The target is a DinB family protein from bacteria, and the binder is a minibinder of 71 residues.

Target sequence: MTTDPETLRIRSYLQSQAAEKSVEDLIARVEEGMKELAEAALAINPGARTTVPRGETWSPEDCLRHATGSDIHCARQILHVACTGELPGGEEQAPAGTFEEMLASHREALDSLYVHVREAGAGAFLDVKWEHPFFGELNWREWLLFLRIHAKDHARQLAAMAGSS

Starting binder sequence: MEEFFRSVSISSLRHLSILNLWYFYQYTLENSSDGDPASQEMLAALEETMPEKLRAMAEIVPDDDDDARRQ

All structures and effects described here are computed by a structure prediction model, not measured, and real binding may turn out differently.

Once S9D and L54F are made, the binder is predicted to grip the target more loosely than the starting design, which is the first running best. Binder residue 9 sits in a loop, where S9 hydrogen-bonds to the target's T57; D9 keeps that bond and also rests against T57. Residue 54 is on the binder's helix 4. L54 lies against the target's F134 and F135, and F54 touches both and adds I10. Nothing is lost on paper, so the contacts don't explain the result. One possibility is that the larger ring at 54 is a tight fit. The two edits come together and can't be told apart, and neither is kept.

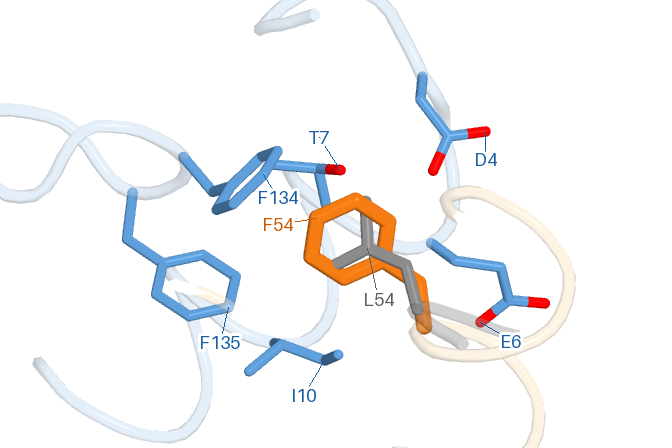
L54F, with the old side chain in gray, the new one in orange, and the target's D4, E6, T7, I10, F134 and F135 in blue. Dashes in these pictures mark polar contacts in a single prediction; only those that persist from model to model count as bonds in the text.

Per the model, D65G probably leaves recognition of the target intact. D65 is on the binder's helix 5 and makes no steady contact with the target, and G65 makes none either. The edit removes a negative charge and a whole side chain, but from a place where the target isn't being touched, which is probably why so little changes. The edit is not carried forward.

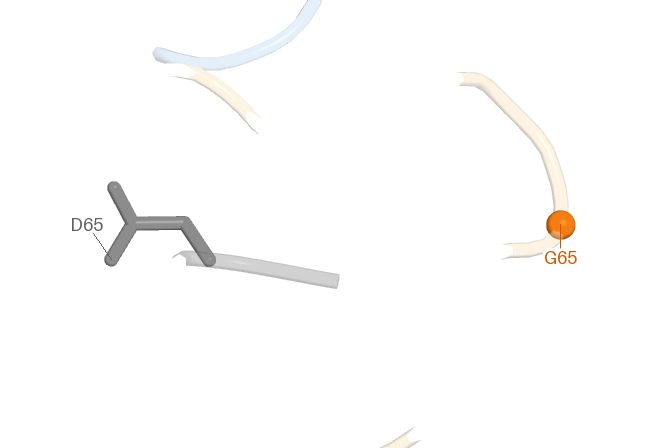
D65G, with the old binder laid onto the new pose; no target residue is close enough to be drawn.

Consequence of W22Y and V61I: binding is predicted to be stronger than the running best's. On helix 3, W22 sits against the target's P133 and F134, and Y22 holds the same two residues with a smaller aromatic ring. In the loop after helix 4, V61 touches the target's Y13 and I149; I61 keeps both and reaches R9 and I10 as well. The binder's H15 loses a hydrogen bond to the target's E56 along the way. The extra carbon of isoleucine probably covers more of this largely greasy patch, though the pair of edits is not separated here. Both are carried forward, and this design is the new running best.

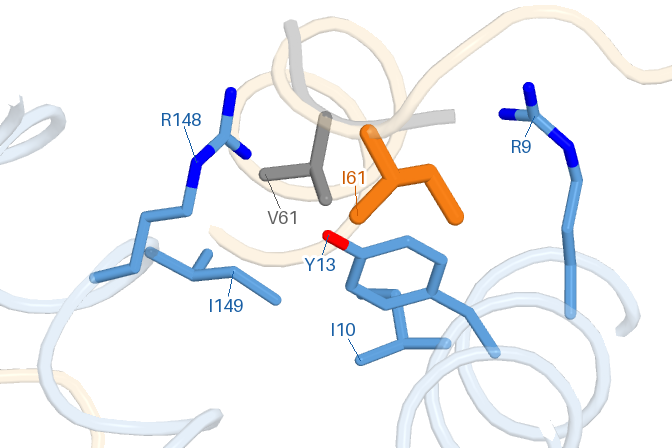
V61I, with the target's R9, I10, Y13, R148 and I149.

Once S12K and K53R are made, the binder is predicted to grip the target more loosely than the running best does. S12, on helix 2, touches the target's W58; K12 touches W58 and T57. K53, on helix 4, forms a salt bridge with the target's D153, while R53 only grazes D153 and Q157. Elsewhere, H15 regains its hydrogen bond to E56, and the backbone of P62 loses one to the target's R9. Arginine has the same charge as lysine, yet the model doesn't keep the salt bridge, and that loss may be part of the cost. Which edit matters more stays open, and both are dropped.

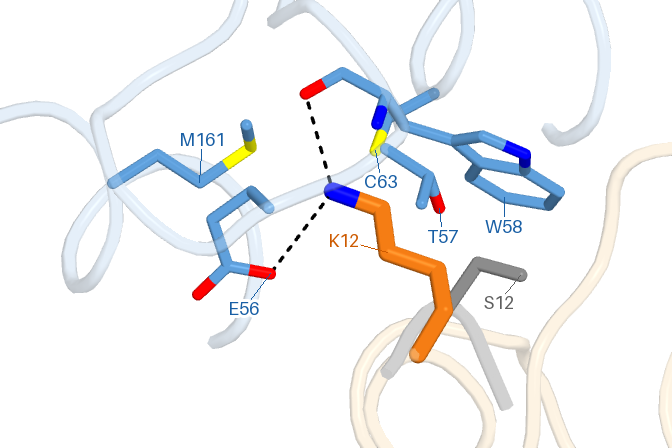
S12K, with the target's E56, T57, W58, C63 and M161.

Per the model, E59D probably leaves recognition of the target intact. E59 is on helix 4 and only brushes the target's R9 and R156; the shorter D59 brushes R9 alone. Nearby, I61 loses its contact with R9, and the backbone of P62 loses its hydrogen bond to the same residue. The acid keeps its charge and had only a light hold to begin with, which probably explains the small effect. The running best stays as it is.

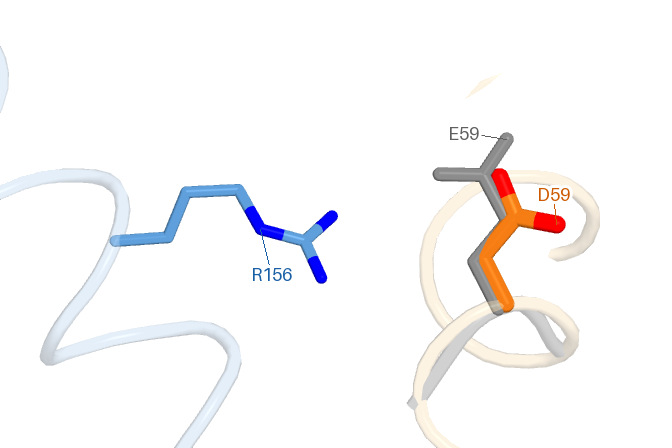
E59D, with the target's R156.

Consequence of L16V: binding is predicted to be stronger than the running best's. Residue 16 sits in the loop between helices 2 and 3, and both L16 and V16 rest against the target's W58. The one recorded gain is next door, where the binder's H15 now also touches the target's Q157. The contacts explain only a little of this. A smaller greasy side chain may simply fit better beside the tryptophan. Since the edit is made alone, the credit is its own, and V16 joins the running best.

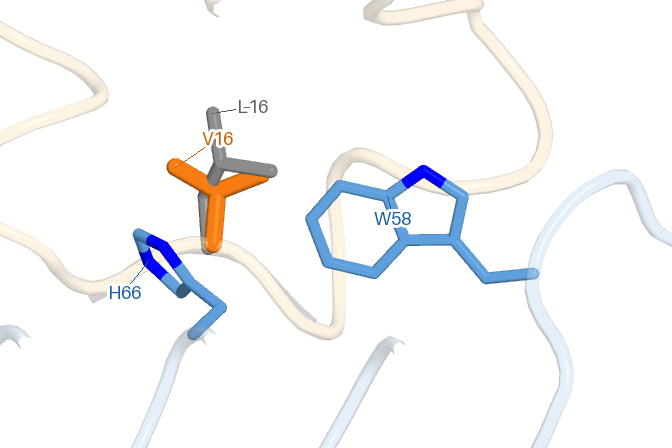
L16V, with the target's W58 and H66.

Once S17A and A58V are made, the binder is predicted to grip the target much more loosely than the running best does. S17 is in the loop before helix 3. Its backbone hydrogen-bonds to the target's H66, its side chain to S70, and it touches H150. A17 has none of these and touches H154 instead. On helix 4, A58 touches the target's E6 and I10, and its backbone bonds to R9; V58 touches all three but loses the backbone bond. Contacts from R14 and H15 to Q157, and from K53 to D153, also go. Alanine has no hydroxyl to replace serine's bond, a likely part of the loss, but the design can't say how much belongs to each edit. Neither is kept.

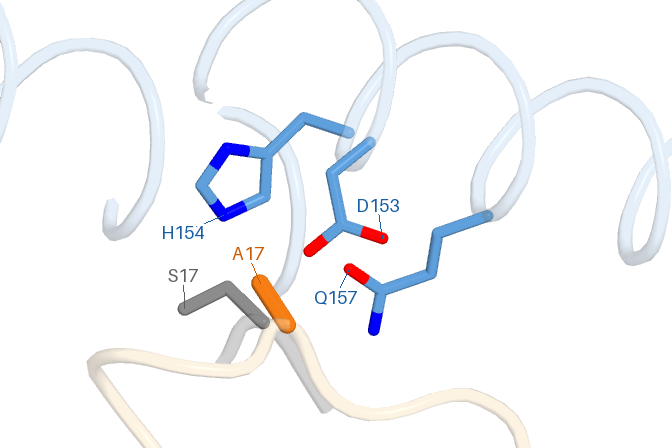
S17A, with the old binder laid onto the new pose and the target's D153, H154 and Q157.

Per the model, S9T and L19E probably enhance recognition of the target. In its loop, T9 does what S9 did, hydrogen-bonding to the target's T57 and touching it. The larger change is on helix 3. L19 lies against the target's H132, P133, W143 and F146; E19 gives up W143 but hydrogen-bonds to H132 and H150. Elsewhere, D63 gains a salt bridge with the target's R9 and D67 a hydrogen bond to Q17, while I18 loses F146. An acidic side chain probably suits a spot with two histidines better than a greasy one does. The edits aren't separated, and both are carried into the new running best.

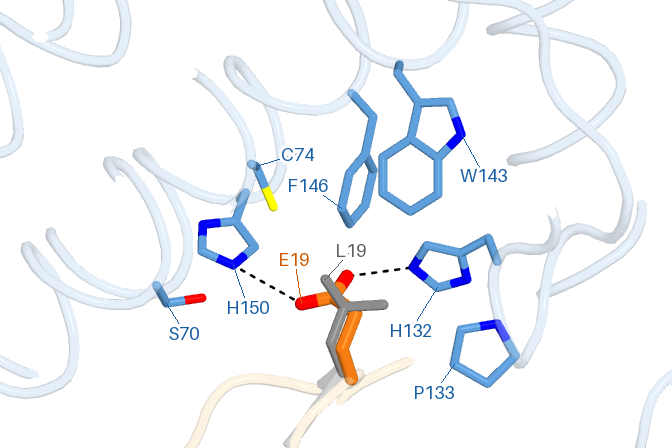
L19E, with the target's S70, C74, H132, P133, W143, F146 and H150.

Consequence of M50V and A68F: binding is predicted to be about the same as the running best's. M50, on helix 4, touches the target's F134, and V50 does too. Residue 68, on helix 5, makes no steady contact as either alanine or phenylalanine. The binder's D65 gains a salt bridge with the target's R29, while I61 loses I149 and D67 loses its bond to Q17. One greasy side chain replaces another at 50, so a small effect is reasonable. Both edits are set aside.

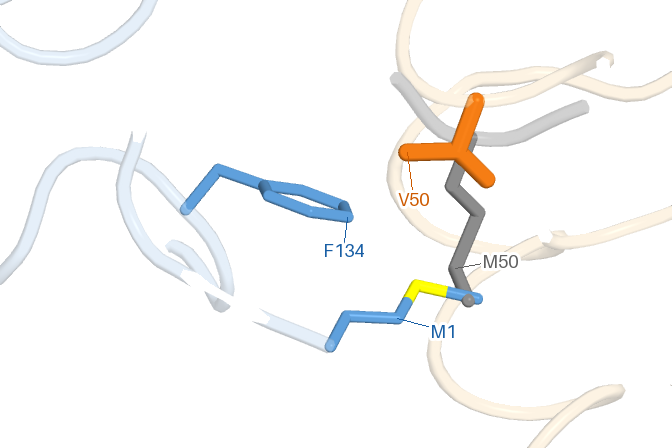
M50V, with the target's M1 and F134.

Once S12A and A68F are made, the binder is predicted to grip the target much more loosely than the running best does. S12 touches the target's W58. A12 loses that touch, though its backbone now hydrogen-bonds to T57. The disturbance spreads: the binder's F4 loses both W58 and H66, and the backbone of S7 loses its hydrogen bond to W58. New bonds appear from the backbones of R14 and A56 and from H15, without making up for it. F68 touches nothing steadily, just as A68 did. The likeliest reading is that the hold around W58 comes loose. Neither edit is kept.

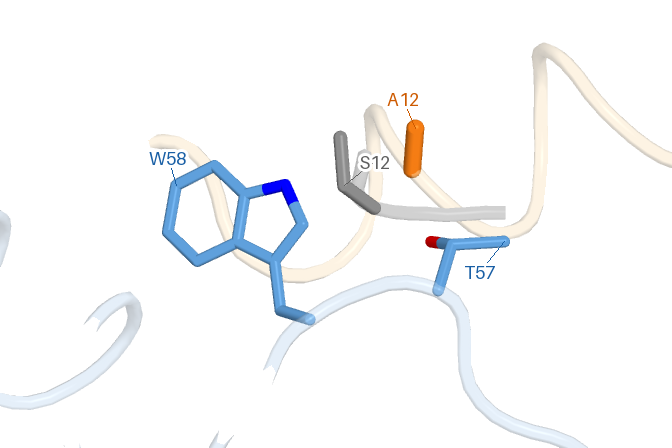
S12A, with the target's T57 and W58.

Per the model, R14K and L54W probably impair recognition of the target, and by a wide margin. R14, on helix 2, forms a salt bridge with the target's E56 and touches Q157; K14 has no steady contact here. W54 still lies against F134 and F135 and adds D4, E6 and T7. But the whole binder shifts on the target, and S7, T9 and S11 lose contacts with W58 and T57. Tryptophan is far bulkier than leucine, and it may push the binder out of place. With two edits at once that is only a suspicion, and the running best stands.

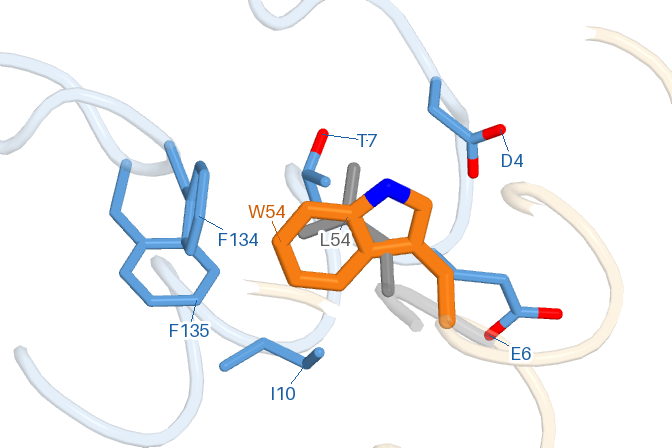
L54W, with the target's D4, E6, T7, I10, F134 and F135.

Consequence of R14K and P62G: binding is predicted to be about the same as the running best's. This time K14 keeps both the salt bridge with the target's E56 and the touch on Q157. In the loop after helix 4, P62 bonds to R9 through its backbone and touches Y13, while G62 only skims R9. The binder's D63 and D67 lose their bonds to R9 and Q17, but D64 gains a hydrogen bond to Y13 and a salt bridge with R148, which may balance the account. Lysine being tolerated here deepens the suspicion about W54 in the previous design. Neither edit is carried forward.

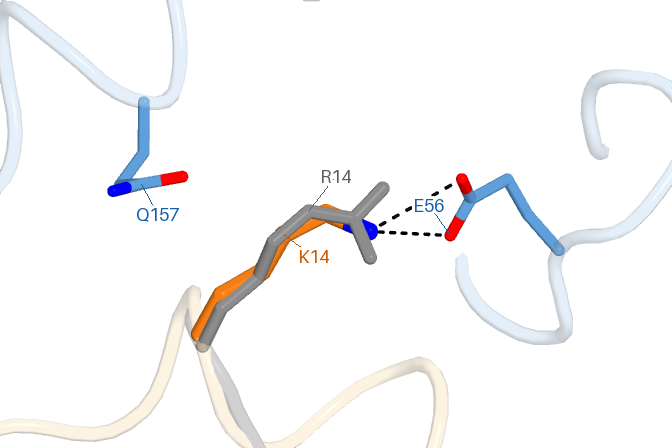
R14K, with the target's E56 and Q157.

Once A68F is made, the binder is predicted to grip the target about as tightly as the running best does. Neither A68 nor F68 has a steady contact, and the only recorded change is that D67 loses its hydrogen bond to the target's Q17. Phenylalanine offers a large greasy surface, but here it probably has no target surface to use it on. The design is also a useful control. A68F alone costs little, so the large predicted loss seen when it came with S12A most likely belongs to S12A. The running best is unchanged.

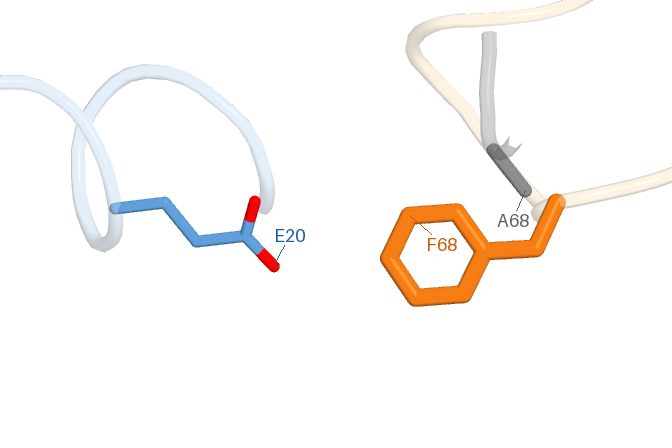
A68F, with the target's E20.

Per the model, M1R and D63E probably leave recognition of the target intact. M1, at the start of the chain, only grazes the target's E91 and E92. R1 has the opposite charge to both, yet it makes no steady contact. D63 holds R9 in a salt bridge and E63 doesn't, but the binder's D66 takes R9 over, and D65 pairs with R29. Neighbouring acids probably stand in for one another here. Both edits are left out.

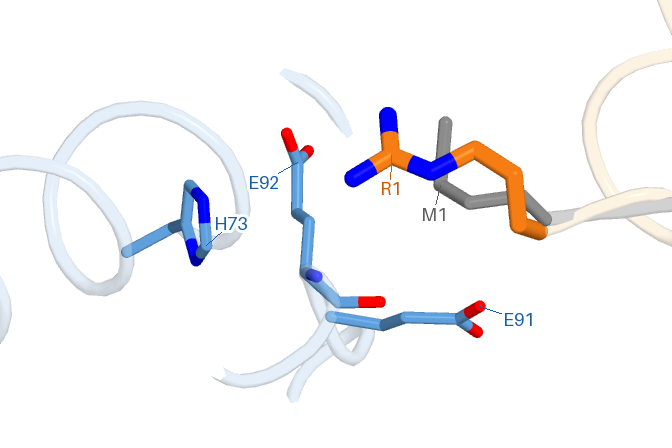
M1R, with the target's H73, E91 and E92.

Consequence of R14K and H15Y: binding is predicted to be about the same as the running best's. K14 keeps the salt bridge with the target's E56 but gives up Q157. Beside it on helix 2, H15 touches the target's W58, C63, Q157 and M161, and Y15 touches the same four. Both side chains are aromatic rings with some polar character, so the swap is probably a mild one. D67 again loses its bond to Q17, again without a visible price. The running best stays.

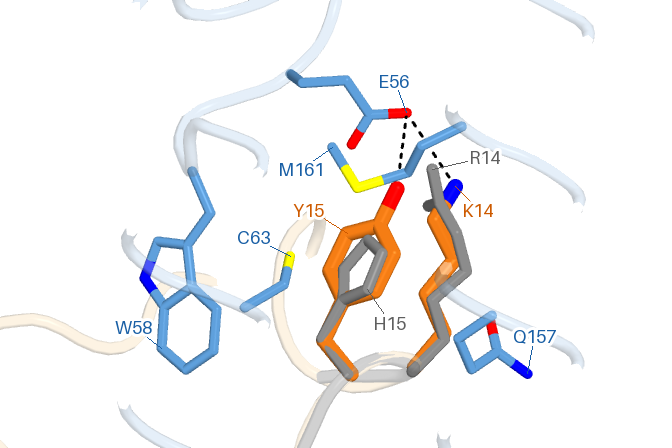
H15Y and R14K, with the target's E56, W58, C63, Q157 and M161.

Once S17Q and L54I are made, the binder is predicted to grip the target more loosely than the running best does. Q17 touches the target's H66, S70 and H150, where S17 touches only H150, and its backbone bonds to H66. I54 keeps F134 and F135 and adds E6 and T7. So both edited positions gain contacts. The losses are elsewhere: E19 no longer bonds to H150, R14 leaves Q157, and K53 stops touching D153. The lost bond from E19 may matter, but the contacts don't settle it, nor which edit is to blame. Neither is kept.

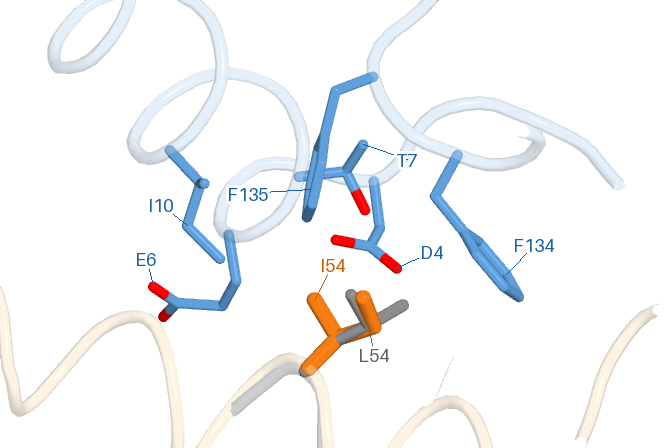
L54I, with the target's D4, E6, T7, I10, F134 and F135.

Per the model, N20Y and K53M probably impair recognition of the target, again by a wide margin. N20, on helix 3, hydrogen-bonds to the target's E92; Y20 keeps that bond and also touches H66 and S70. K53 has its salt bridge with D153, though it also sits near the like charge of R156. M53 only grazes D153 and Q157. The backbone of S7 loses its bond to W58 as well. Methionine carries no charge, so it can't answer D153, and that is a probable share of the loss. The share due to Y20 is unknown, and both edits are dropped.

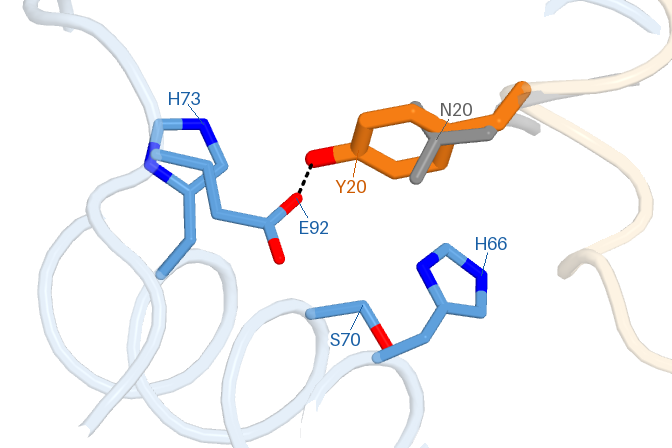
N20Y, with the target's H66, S70, H73 and E92.

Consequence of M57F: binding is predicted to be about the same as the running best's. M57, on helix 4, lies against the target's F146, I149 and D153. F57 keeps all three and adds I10 and F135. D64 also gains a salt bridge with R148, while A58, I61 and P62 each lose a contact nearby. The gains and losses probably cancel, since one large greasy side chain replaces another. The running best stays with M57.

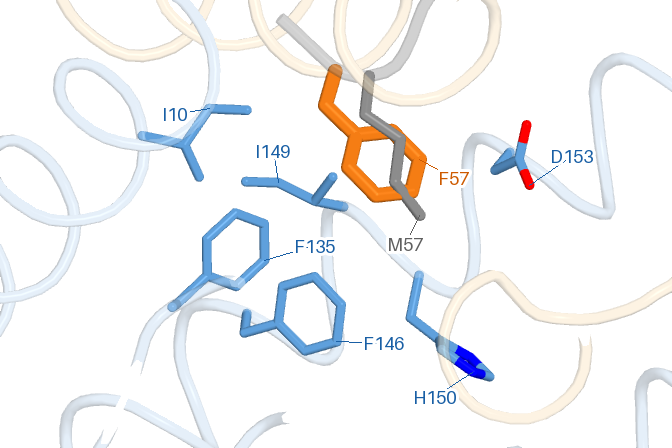
M57F, with the target's I10, F135, F146, I149, H150 and D153.

Once Y22W and D63Q are made, the binder is predicted to grip the target about as tightly as the running best does. W22 touches the target's P133 and F134, exactly as Y22 does. Q63 has no charge and loses the salt bridge with R9, and Y23 and D67 each lose a contact too. Either aromatic ring probably serves at 22. That hints that V61I did more than W22Y when the two came together, though no design tests either alone. Neither edit is carried forward.

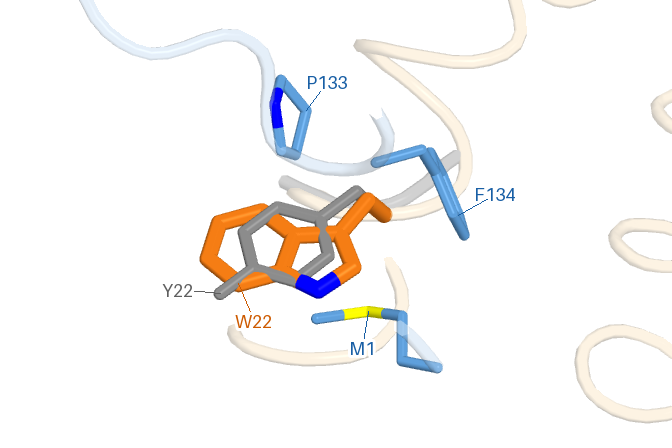
Y22W, with the target's M1, P133 and F134.

The overall best is therefore the design that combines S9T, L16V, L19E, W22Y and V61I, and it is predicted to bind much more tightly than the starting design.

Final binder sequence: MEEFFRSVTISSLRHVSIENLYYFYQYTLENSSDGDPASQEMLAALEETMPEKLRAMAEIIPDDDDDARRQ

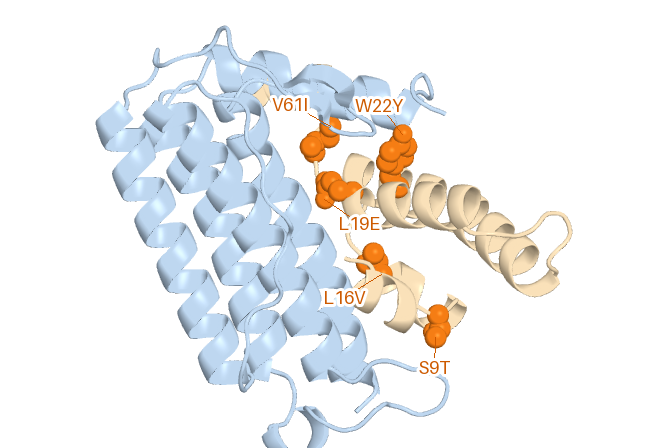
The whole final complex, with the target in pale blue, the binder in pale orange, and the side chains that differ from the start as orange spheres.

What does this target want from a binder, as far as the predictions go? Around the target's W58, they favor a close, modest fit: F4 against the ring, serine at 12, and valine rather than leucine at 16. Alanine at 12 is the clearest thing to avoid. Position 15 accepts histidine or tyrosine, and position 14 wants a positive charge for E56, with lysine an acceptable stand-in for arginine.

Near the target's H132 and H150, the predictions favor glutamate at 19, though it arrived together with S9T. Serine at 17 is the safer choice, since alanine and glutamine both appear in weaker designs, each with a partner edit.

Along F134 and its neighbours, an aromatic at 22 and a greasy side chain at 50 are enough. Leucine at 54 is best left alone: phenylalanine, tryptophan and isoleucine all appear in weaker designs, never by themselves. Extra contacts there do not bring tighter predicted binding. At 57, methionine and phenylalanine do equally well.

Lysine at 53 faces D153, and both replacements appear in weaker designs, again with partners. Isoleucine at 61 suits the patch formed by R9, I10, Y13 and I149. The acids from 63 to 67 lie near the target's arginines and Q17, but single contacts there seem replaceable. Position 68 touches nothing steadily, so edits there have little to offer.